# Reading a minibinder interface, variant by variant

The target is L-rhamnose mutarotase from Microbacteriaceae.

Target sequence: MRVALHSMIIGGAVEGYVTHHADIPEELRVLFREAGIADWTIWRSGLHLFHLVECDDFAHAMSIVQPHPANERWQRNIGRFVDGFFGPDGEVAFSPIERVWSMKGQLSGSE

Starting minibinder, 83 residues: LAELYAELHDLIRRARAENGINVFVHKDEGNKDGLLSMGLTLFLPTGKTVRIEVREKTKEELVREAIRALREAVERFERERRQ

A model of the two together, with the target as the first chain:
Amino acid sequence: MRVALHSMIIGGAVEGYVTHHADIPEELRVLFREAGIADWTIWRSGLHLFHLVECDDFAHAMSIVQPHPANERWQRNIGRFVDGFFGPDGEVAFSPIERVWSMKGQLSGSE
Amino acid sequence: LAELYAELHDLIRRARAENGINVFVHKDEGNKDGLLSMGLTLFLPTGKTVRIEVREKTKEELVREAIRALREAVERFERERRQ
């Protein structure tokens, strides 16, 4: 399944954010794979970050990742650059944004 | 409800800027007892972590309680820091 997320960088923190993502800790990468995360891509436009997560079950993956010490160490490290995560209707929370349309999803449904 | 989320975001930004507290906000995917829930994890500059969980019947009440609990936790940290 594919899940989209939206987060924001703190003003003036783009370089710090980008630099820290050049070398994601191995312990975090191993954790992601063990949680069933196949890929995680982050795109930036200004201070806006857009994430695409490919995984078997996002809710299950996050239940493993979020409380794990490797993730907490990462969140403590990166948190000084991150303004937050935002949901589809202006929620201030780590919450997937709405998929409005998928070409692949529409073609599969027509069969 | 947009105004409440804006207030929560302002509190989070102020906690970081004024106290060095990073706040991560997450929502439980499971709904228990017909209540909505929200978790806030505060990473204090001391290395300690404070966890806040709030549960309410409506999203408006949930965000209001999150704001109140976050403000109280930050004020407690500020008082302790001044001592």

Every structure and binding effect here is a computed prediction, and none is an experimental measurement.

## 1. Y5M + H9Y + T49D

What does Y5M + H9Y + T49D mean for binding?

Result: Greatly reduced binding is predicted, so the starting design remains the parent.

In the parent, binder Tyr5 rests on target Gly90, Glu91 and Val92. Binder His9 hydrogen-bonds to target Asp83 and lies against Phe86, while binder Thr49 hydrogen-bonds to target Arg76. The variant cannot be placed reliably on the target, so which contact suffers is unknown.

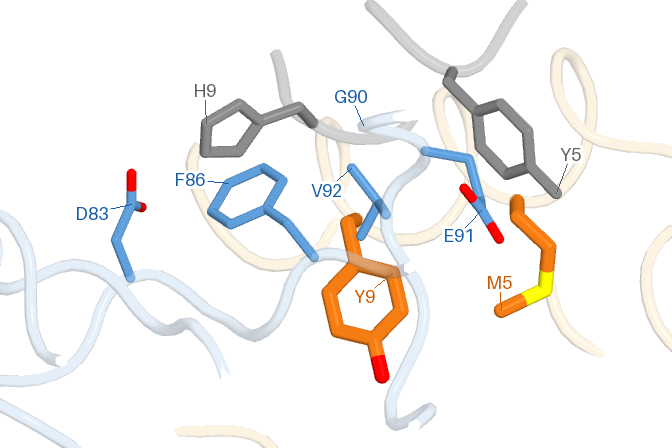
H9Y and Y5M near target Asp83, Phe86 and Gly90 to Val92, with old side chains gray, new ones orange and target residues blue. The close-ups each come from a single predicted structure, whose polar contacts are dashed; the discussion ignores those that don't recur across predictions.

## 2. H9R + N22K + V25L

How does H9R + N22K + V25L affect complex formation?

Result: Complex formation is predicted to be strongly disfavored.

Besides replacing binder His9, this variant alters Asn22, which touches target Gly79, and binder Val25, whose backbone hydrogen-bonds to that of target Phe94. Longer side chains may crowd these close contacts, but no dependable complex emerges to confirm it.

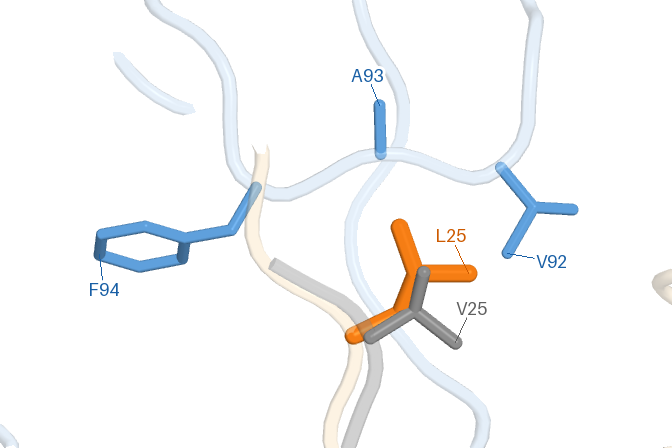
V25L beside target Val92, Ala93 and Phe94.

## 3. N22T + F43Y + V63T

Is the binder improved by N22T + F43Y + V63T?

Result: It appears so; predicted binding improves, and this variant becomes the parent.

On the binder's first strand, Thr22 keeps the contact with target Gly79. On its third, Tyr43 retains target Gln75 and Arg76 and adds Glu72. Binder Thr63 makes no lasting contact, and Tyr5 loses target Val92. Threonine generally suits strands, and tyrosine's hydroxyl may suit this polar target helix, but their contributions cannot be separated.

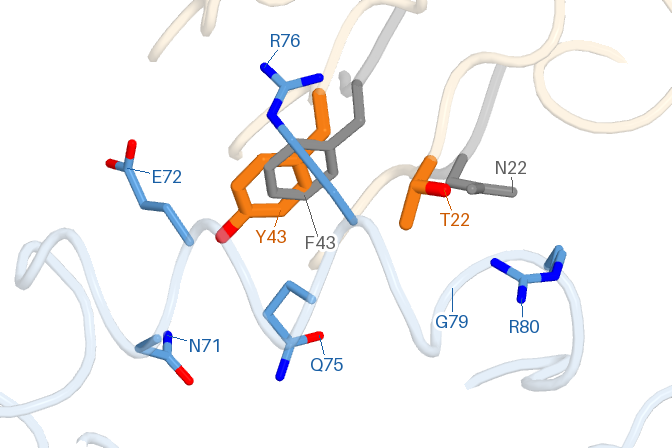
F43Y and N22T with target Glu72, Gln75, Arg76 and Gly79.

## 4. F24Y + K48W + R51F

What is the impact of F24Y + K48W + R51F on binding?

Result: Strongly negative, according to the prediction.

Binder Phe24 nestles against target Phe85 and Phe94. Tyr24 trades Phe94 for Gln75, perhaps because a hydroxyl fits this greasy patch poorly. Binder Trp48 keeps the backbone hydrogen bond to target Arg76, while Phe51 loses arginine's light contact with target Gln66 and Pro67. The salt bridge from binder Lys59 to target Glu91 also disappears.

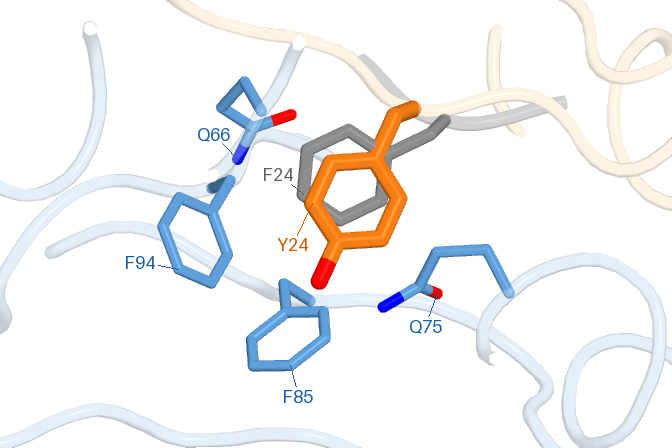
F24Y among target Gln66, Gln75, Phe85 and Phe94.

## 5. L8V + T22S + F24W

What is the binding consequence of L8V + T22S + F24W?

Result: Much weaker binding is expected.

Binder Trp24 keeps target Phe94 but exchanges Phe85 for Gln75, suggesting that its larger ring cannot sit against both phenylalanines. Binder Ser22 only brushes target Gly79, and Val8, like the leucine before it, just grazes target Val92. Binder Lys59 again loses its salt bridge.

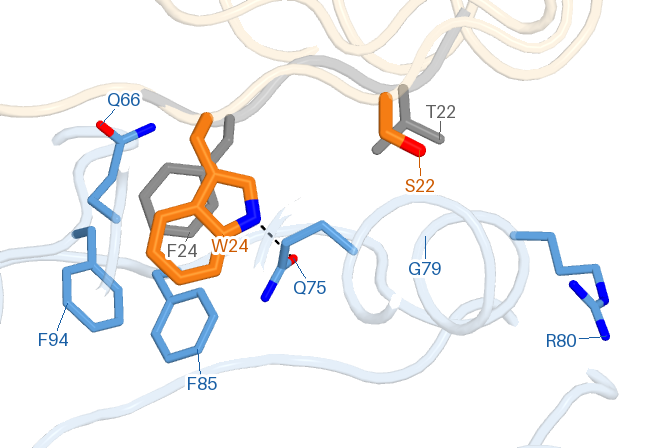
F24W and T22S with target Gln75, Gly79, Phe85 and Phe94.

## 6. D10N + G30L

What happens to complex formation with D10N + G30L?

Result: It is predicted to be essentially unaffected, and the parent stays.

Binder position 10 lies on the first helix and position 30 on the second strand. Neither engages the target steadily before or after mutation, which probably explains the tolerance.

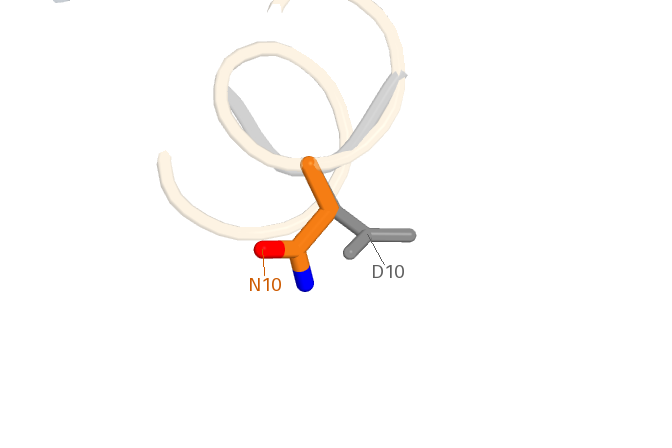
D10N, with no target residue close enough to draw.

## 7. H9R + R13H + L44F

Does H9R + R13H + L44F improve the binder?

Result: It appears not; modelled binding worsens sharply.

Binder Arg9 forms a salt bridge to target Asp83 in place of histidine's hydrogen bond. However, the binder loses its bridges from Arg13 and Arg16 to that same aspartate, plausibly a poor exchange. Binder Phe44 preserves the backbone hydrogen bond to target Arg76.

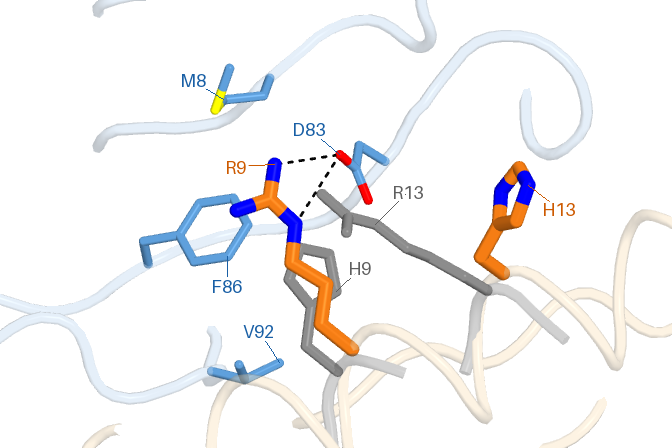
H9R and R13H near target Met8, Asp83, Phe86 and Val92.

## 8. H9V + Y43W + L44Q

How would you describe the effect of H9V + Y43W + L44Q on binding?

Result: Very negative, going by the prediction.

Valine cannot reproduce binder His9's side-chain hydrogen bond to target Asp83. Tryptophan may also be too bulky where binder Tyr43 meets target Glu72, Gln75 and Arg76. Both ideas remain inferences, because the variant's position on the target is uncertain.

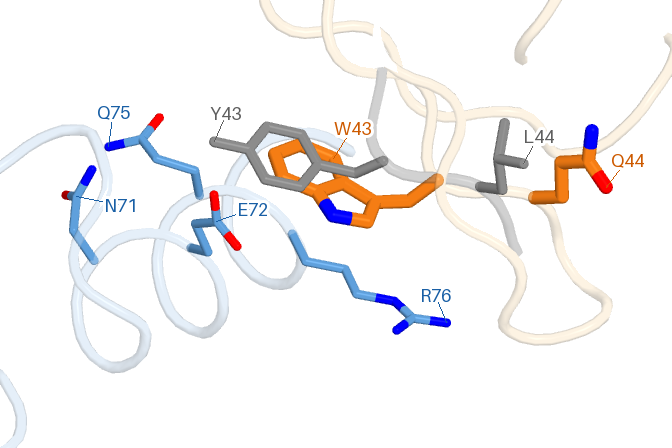
Y43W and L44Q beside target Asn71, Glu72, Gln75 and Arg76.

## 9. H9G + G47D

What does H9G + G47D do to binding?

Result: Binding is predicted to fall steeply.

Binder Gly9 gives up histidine's contacts with target Asp83 and Phe86 and scarcely reaches Val92. Glycine may loosen the helix too. Binder Asp47 retains its backbone bond to target Arg76. Meanwhile, target Glu91 loses binder Lys59 and ends up near the like-charged binder Glu29, a possible further penalty.

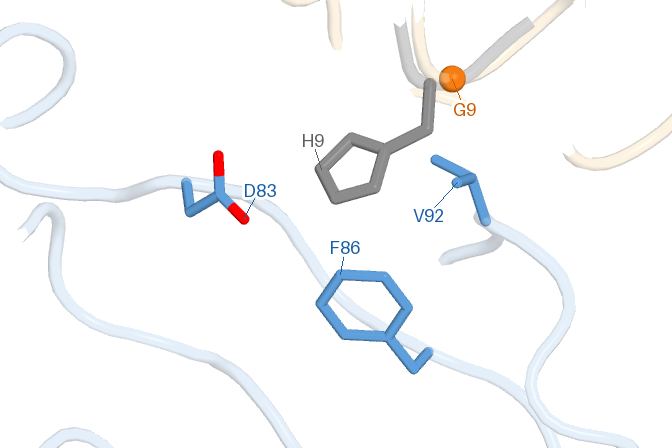
H9G with target Asp83, Phe86 and Val92.

## 10. F24M + H26G

How does complex formation respond to F24M + H26G?

Result: Complex formation is predicted to be favored, and both mutations join the parent.

Binder Met24 holds on to both target Phe85 and Phe94, which neither tyrosine nor tryptophan manages. Its flexible, nonpolar chain may mold to the two rings. In the following loop, binder Gly26 only skims the target, as histidine does, but may let the backbone settle differently.

New packing joins binder Arg16, Lys27 and Thr49 to target Arg80, Ser95 and Glu72, respectively. Either mutation, or both, could be responsible.

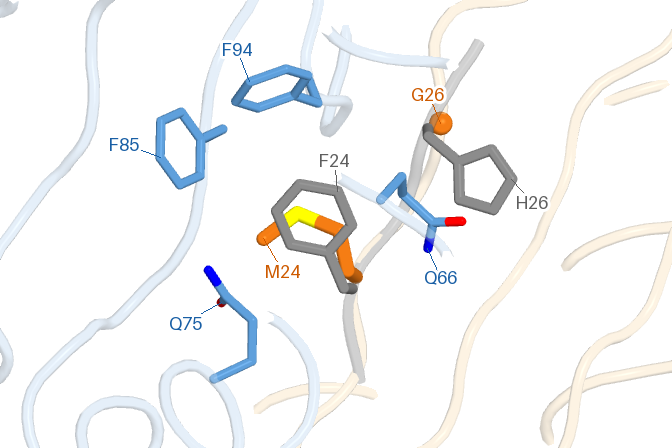
F24M and H26G with target Gln66, Gln75, Phe85 and Phe94.

## 11. A2K + A17R

Is A2K + A17R an improvement?

Result: It appears not; predicted binding hardly changes, and the parent is kept.

Both mutations add positive charge to the binder's first helix, but neither site has a stable target contact in either design. Extra charge seems to offer little without a partner.

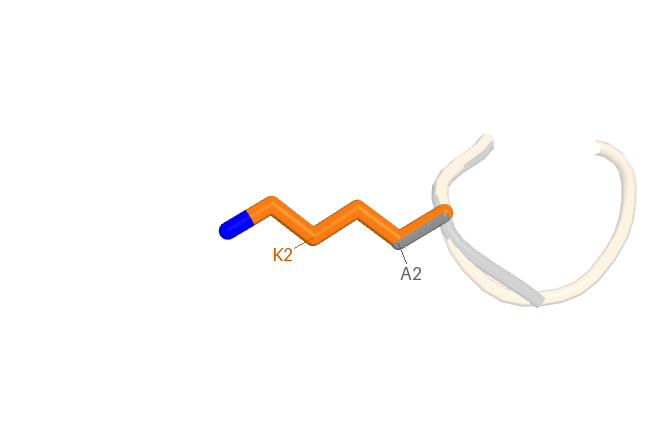
A2K, with no target residue within drawing range.

## 12. K32P + K57P + R81A

What impact does K32P + K57P + R81A have on binding?

Result: Negligible, the prediction suggests, so the parent stands.

The prolines fall in binder loops, which often accommodate them, and Ala81 sits on the second helix. None of these sites holds the target before or after. Binder Arg51 gains a hydrogen bond to the backbone of target Gln66, without evident benefit.

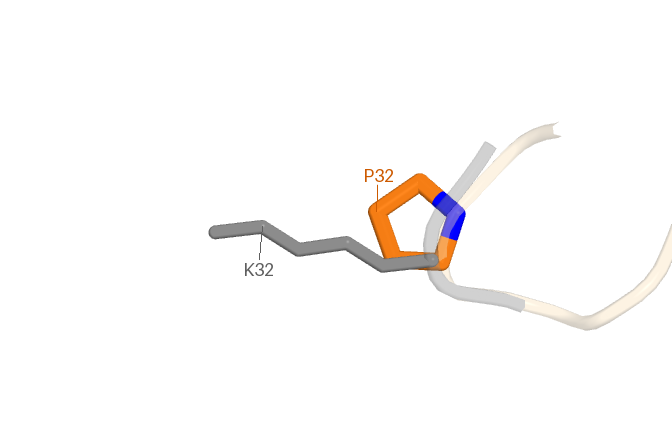
K32P, with no target residue near enough to show.

## 13. N31Q + M38Q + E53T

What follows for binding from N31Q + M38Q + E53T?

Result: Severely reduced binding is predicted.

These three binder strand positions have no persistent target contacts in the parent, yet the variant yields no convincing complex. The contacts do not explain this; a disturbance of the binder's own sheet is one possibility.

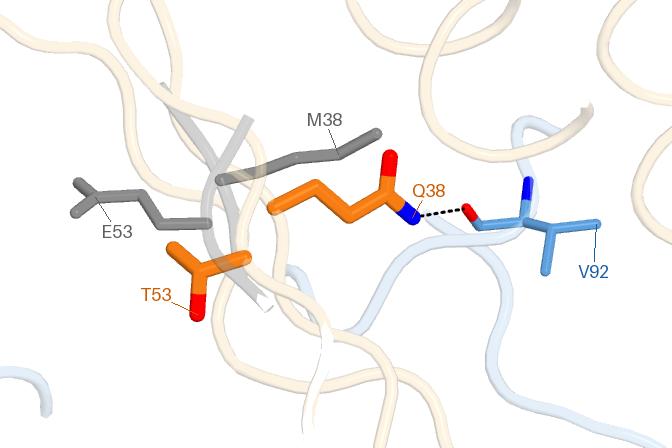
M38Q and E53T with target Val92.

## 14. K27L + G47E + R51W

What is the outcome of K27L + G47E + R51W for complex formation?

Result: Complex formation is predicted to be disfavored.

In the current parent, binder Arg51 hydrogen-bonds to target Gln66, leans on Pro67 and forms a salt bridge with Glu72. Trp51 keeps none of this, a likely cost. Binder Leu27 shifts from target Ser95 to Glu91, and binder Glu29 also approaches that acidic residue. Binder Glu47 maintains the backbone bond to target Arg76.

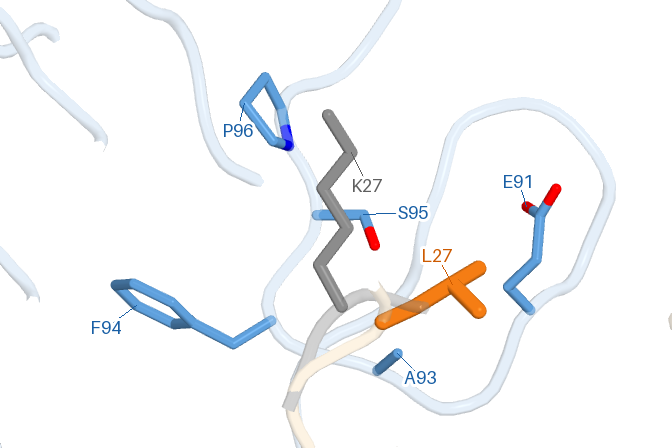
K27L near target Glu91 and Ala93 to Pro96.

## 15. R16K + Y43Q + R51A

Is the binder better with R16K + Y43Q + R51A?

Result: It appears not; computed binding is far worse.

Binder Arg16 lies against target Ile10 and Arg80, hydrogen-bonds to the Val82 backbone and pairs with Asp83. Lysine keeps the charge but lacks arginine's broad hydrogen-bonding head. The binder also loses Tyr43's ring and Arg51's charge, and with no trustworthy placement, the blame cannot be divided.

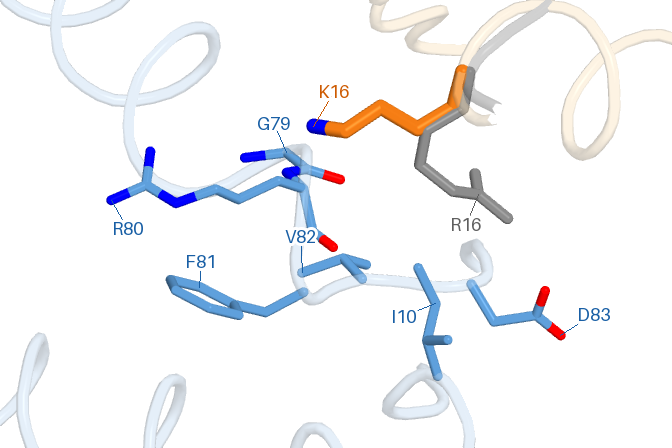
R16K, with the variant overlaid on the parent's pose, near target Ile10 and Gly79 to Asp83.

## 16. K32P + M38Q

How would you rate the impact of K32P + M38Q on binding?

Result: Strongly negative, as modelled.

Binder Pro32 has no steady target contact, Gln38 newly grazes target Ala93, and binder Lys27 gains target Pro96. None of that explains the drop. K32P is tolerated in variant 12, whereas M38Q also appears in the unsuccessful variant 13. Although never mutated alone, binder Met38 may therefore supply nonpolar packing that supports the fold.

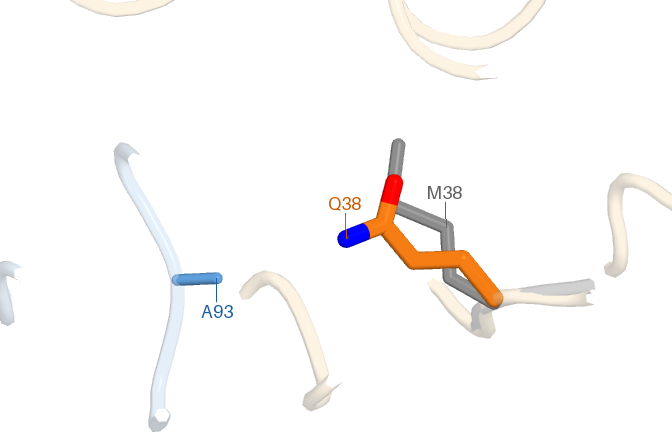
M38Q beside target Ala93.

## 17. Y5F + I12K + R16I

What does Y5F + I12K + R16I mean for binding?

Result: A large loss of binding is expected.

Binder Ile16 forfeits arginine's bonds to target Val82 and Asp83. Binder Lys12 comes near Asp83 but forms no replacement salt bridge, and Phe5 keeps target Glu91 while losing Gly90. Together, the mutations seem to strip the first helix of important anchoring.

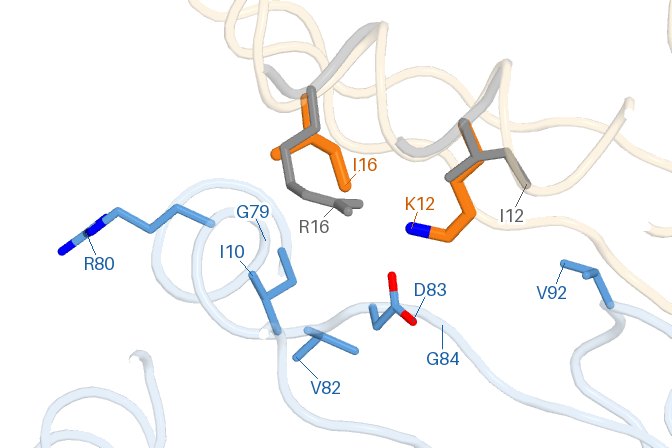
R16I and I12K with target Ile10, Arg80, Val82, Asp83 and Val92.

## 18. R13K + R16E + K27V

How does R13K + R16E + K27V influence complex formation?

Result: Complex formation is predicted to be heavily disfavored.

In the parent, binder Arg13 and Arg16 both pair with target Asp83, which a glutamate at position 16 would probably repel. The variant also replaces binder Lys27, the partner of target Ser95. No reliable complex is available to check the new contacts.

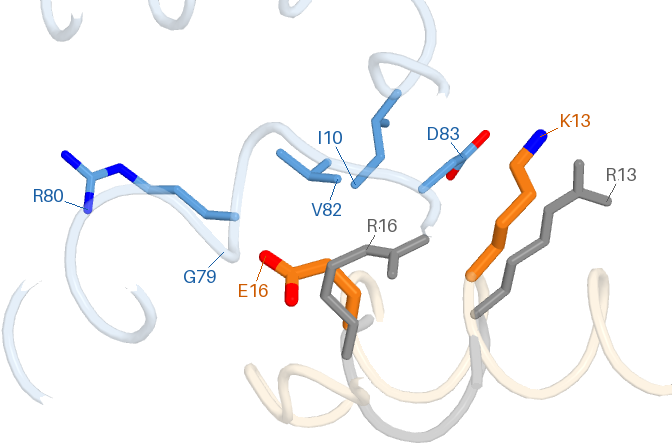
R16E and R13K near target Ile10, Gly79, Arg80, Val82 and Asp83.

## The resulting design

The best design is variant 10, carrying N22T + F24M + H26G + F43Y + V63T. Its interface is confidently modelled, and it is predicted to bind far better than the starting design.

Final sequence: LAELYAELHDLIRRARAENGITVMVGKDEGNKDGLLSMGLTLYLPTGKTVRIEVREKTKEELTREAIRALREAVERFERERRQ

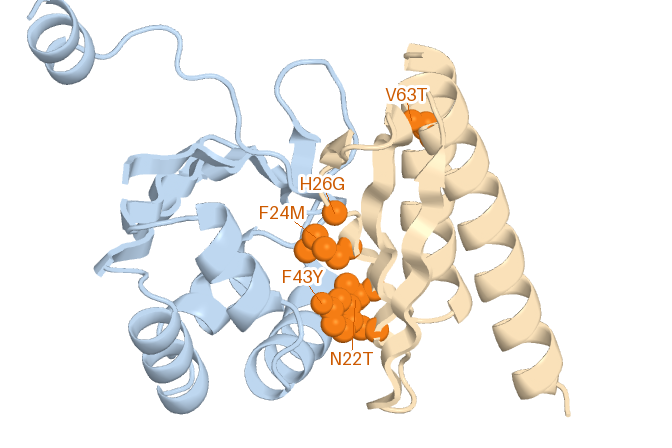
The whole final complex, with the target pale blue, the binder pale orange and side chains that differ from the start as orange spheres.

## What this target wants

Around target Asp83, the predictions favor hydrogen-bond donors and positive charge: binder His9, Arg13 and Arg16. Every variant replacing one of them fares much worse, though always alongside other mutations.

Against target Phe85 and Phe94, they favor a nonpolar side chain that reaches both rings, such as binder Met24, with Val25 pairing backbones next door. Binder Tyr5 and Lys59 hold target Glu91, and binder Thr22 covers target Gly79.

Along the target helix bearing Glu72, Gln75 and Arg76, the favored design offers a polar aromatic at Tyr43, a hydroxyl at Thr49 and a positive charge at Arg51. Binder positions 44, 47 and 48 engage target Arg76 through their backbones.

The predictions argue against larger aromatics at binder position 24, glutamine in place of Met38, and changes that bring binder Glu29 close to target Glu91.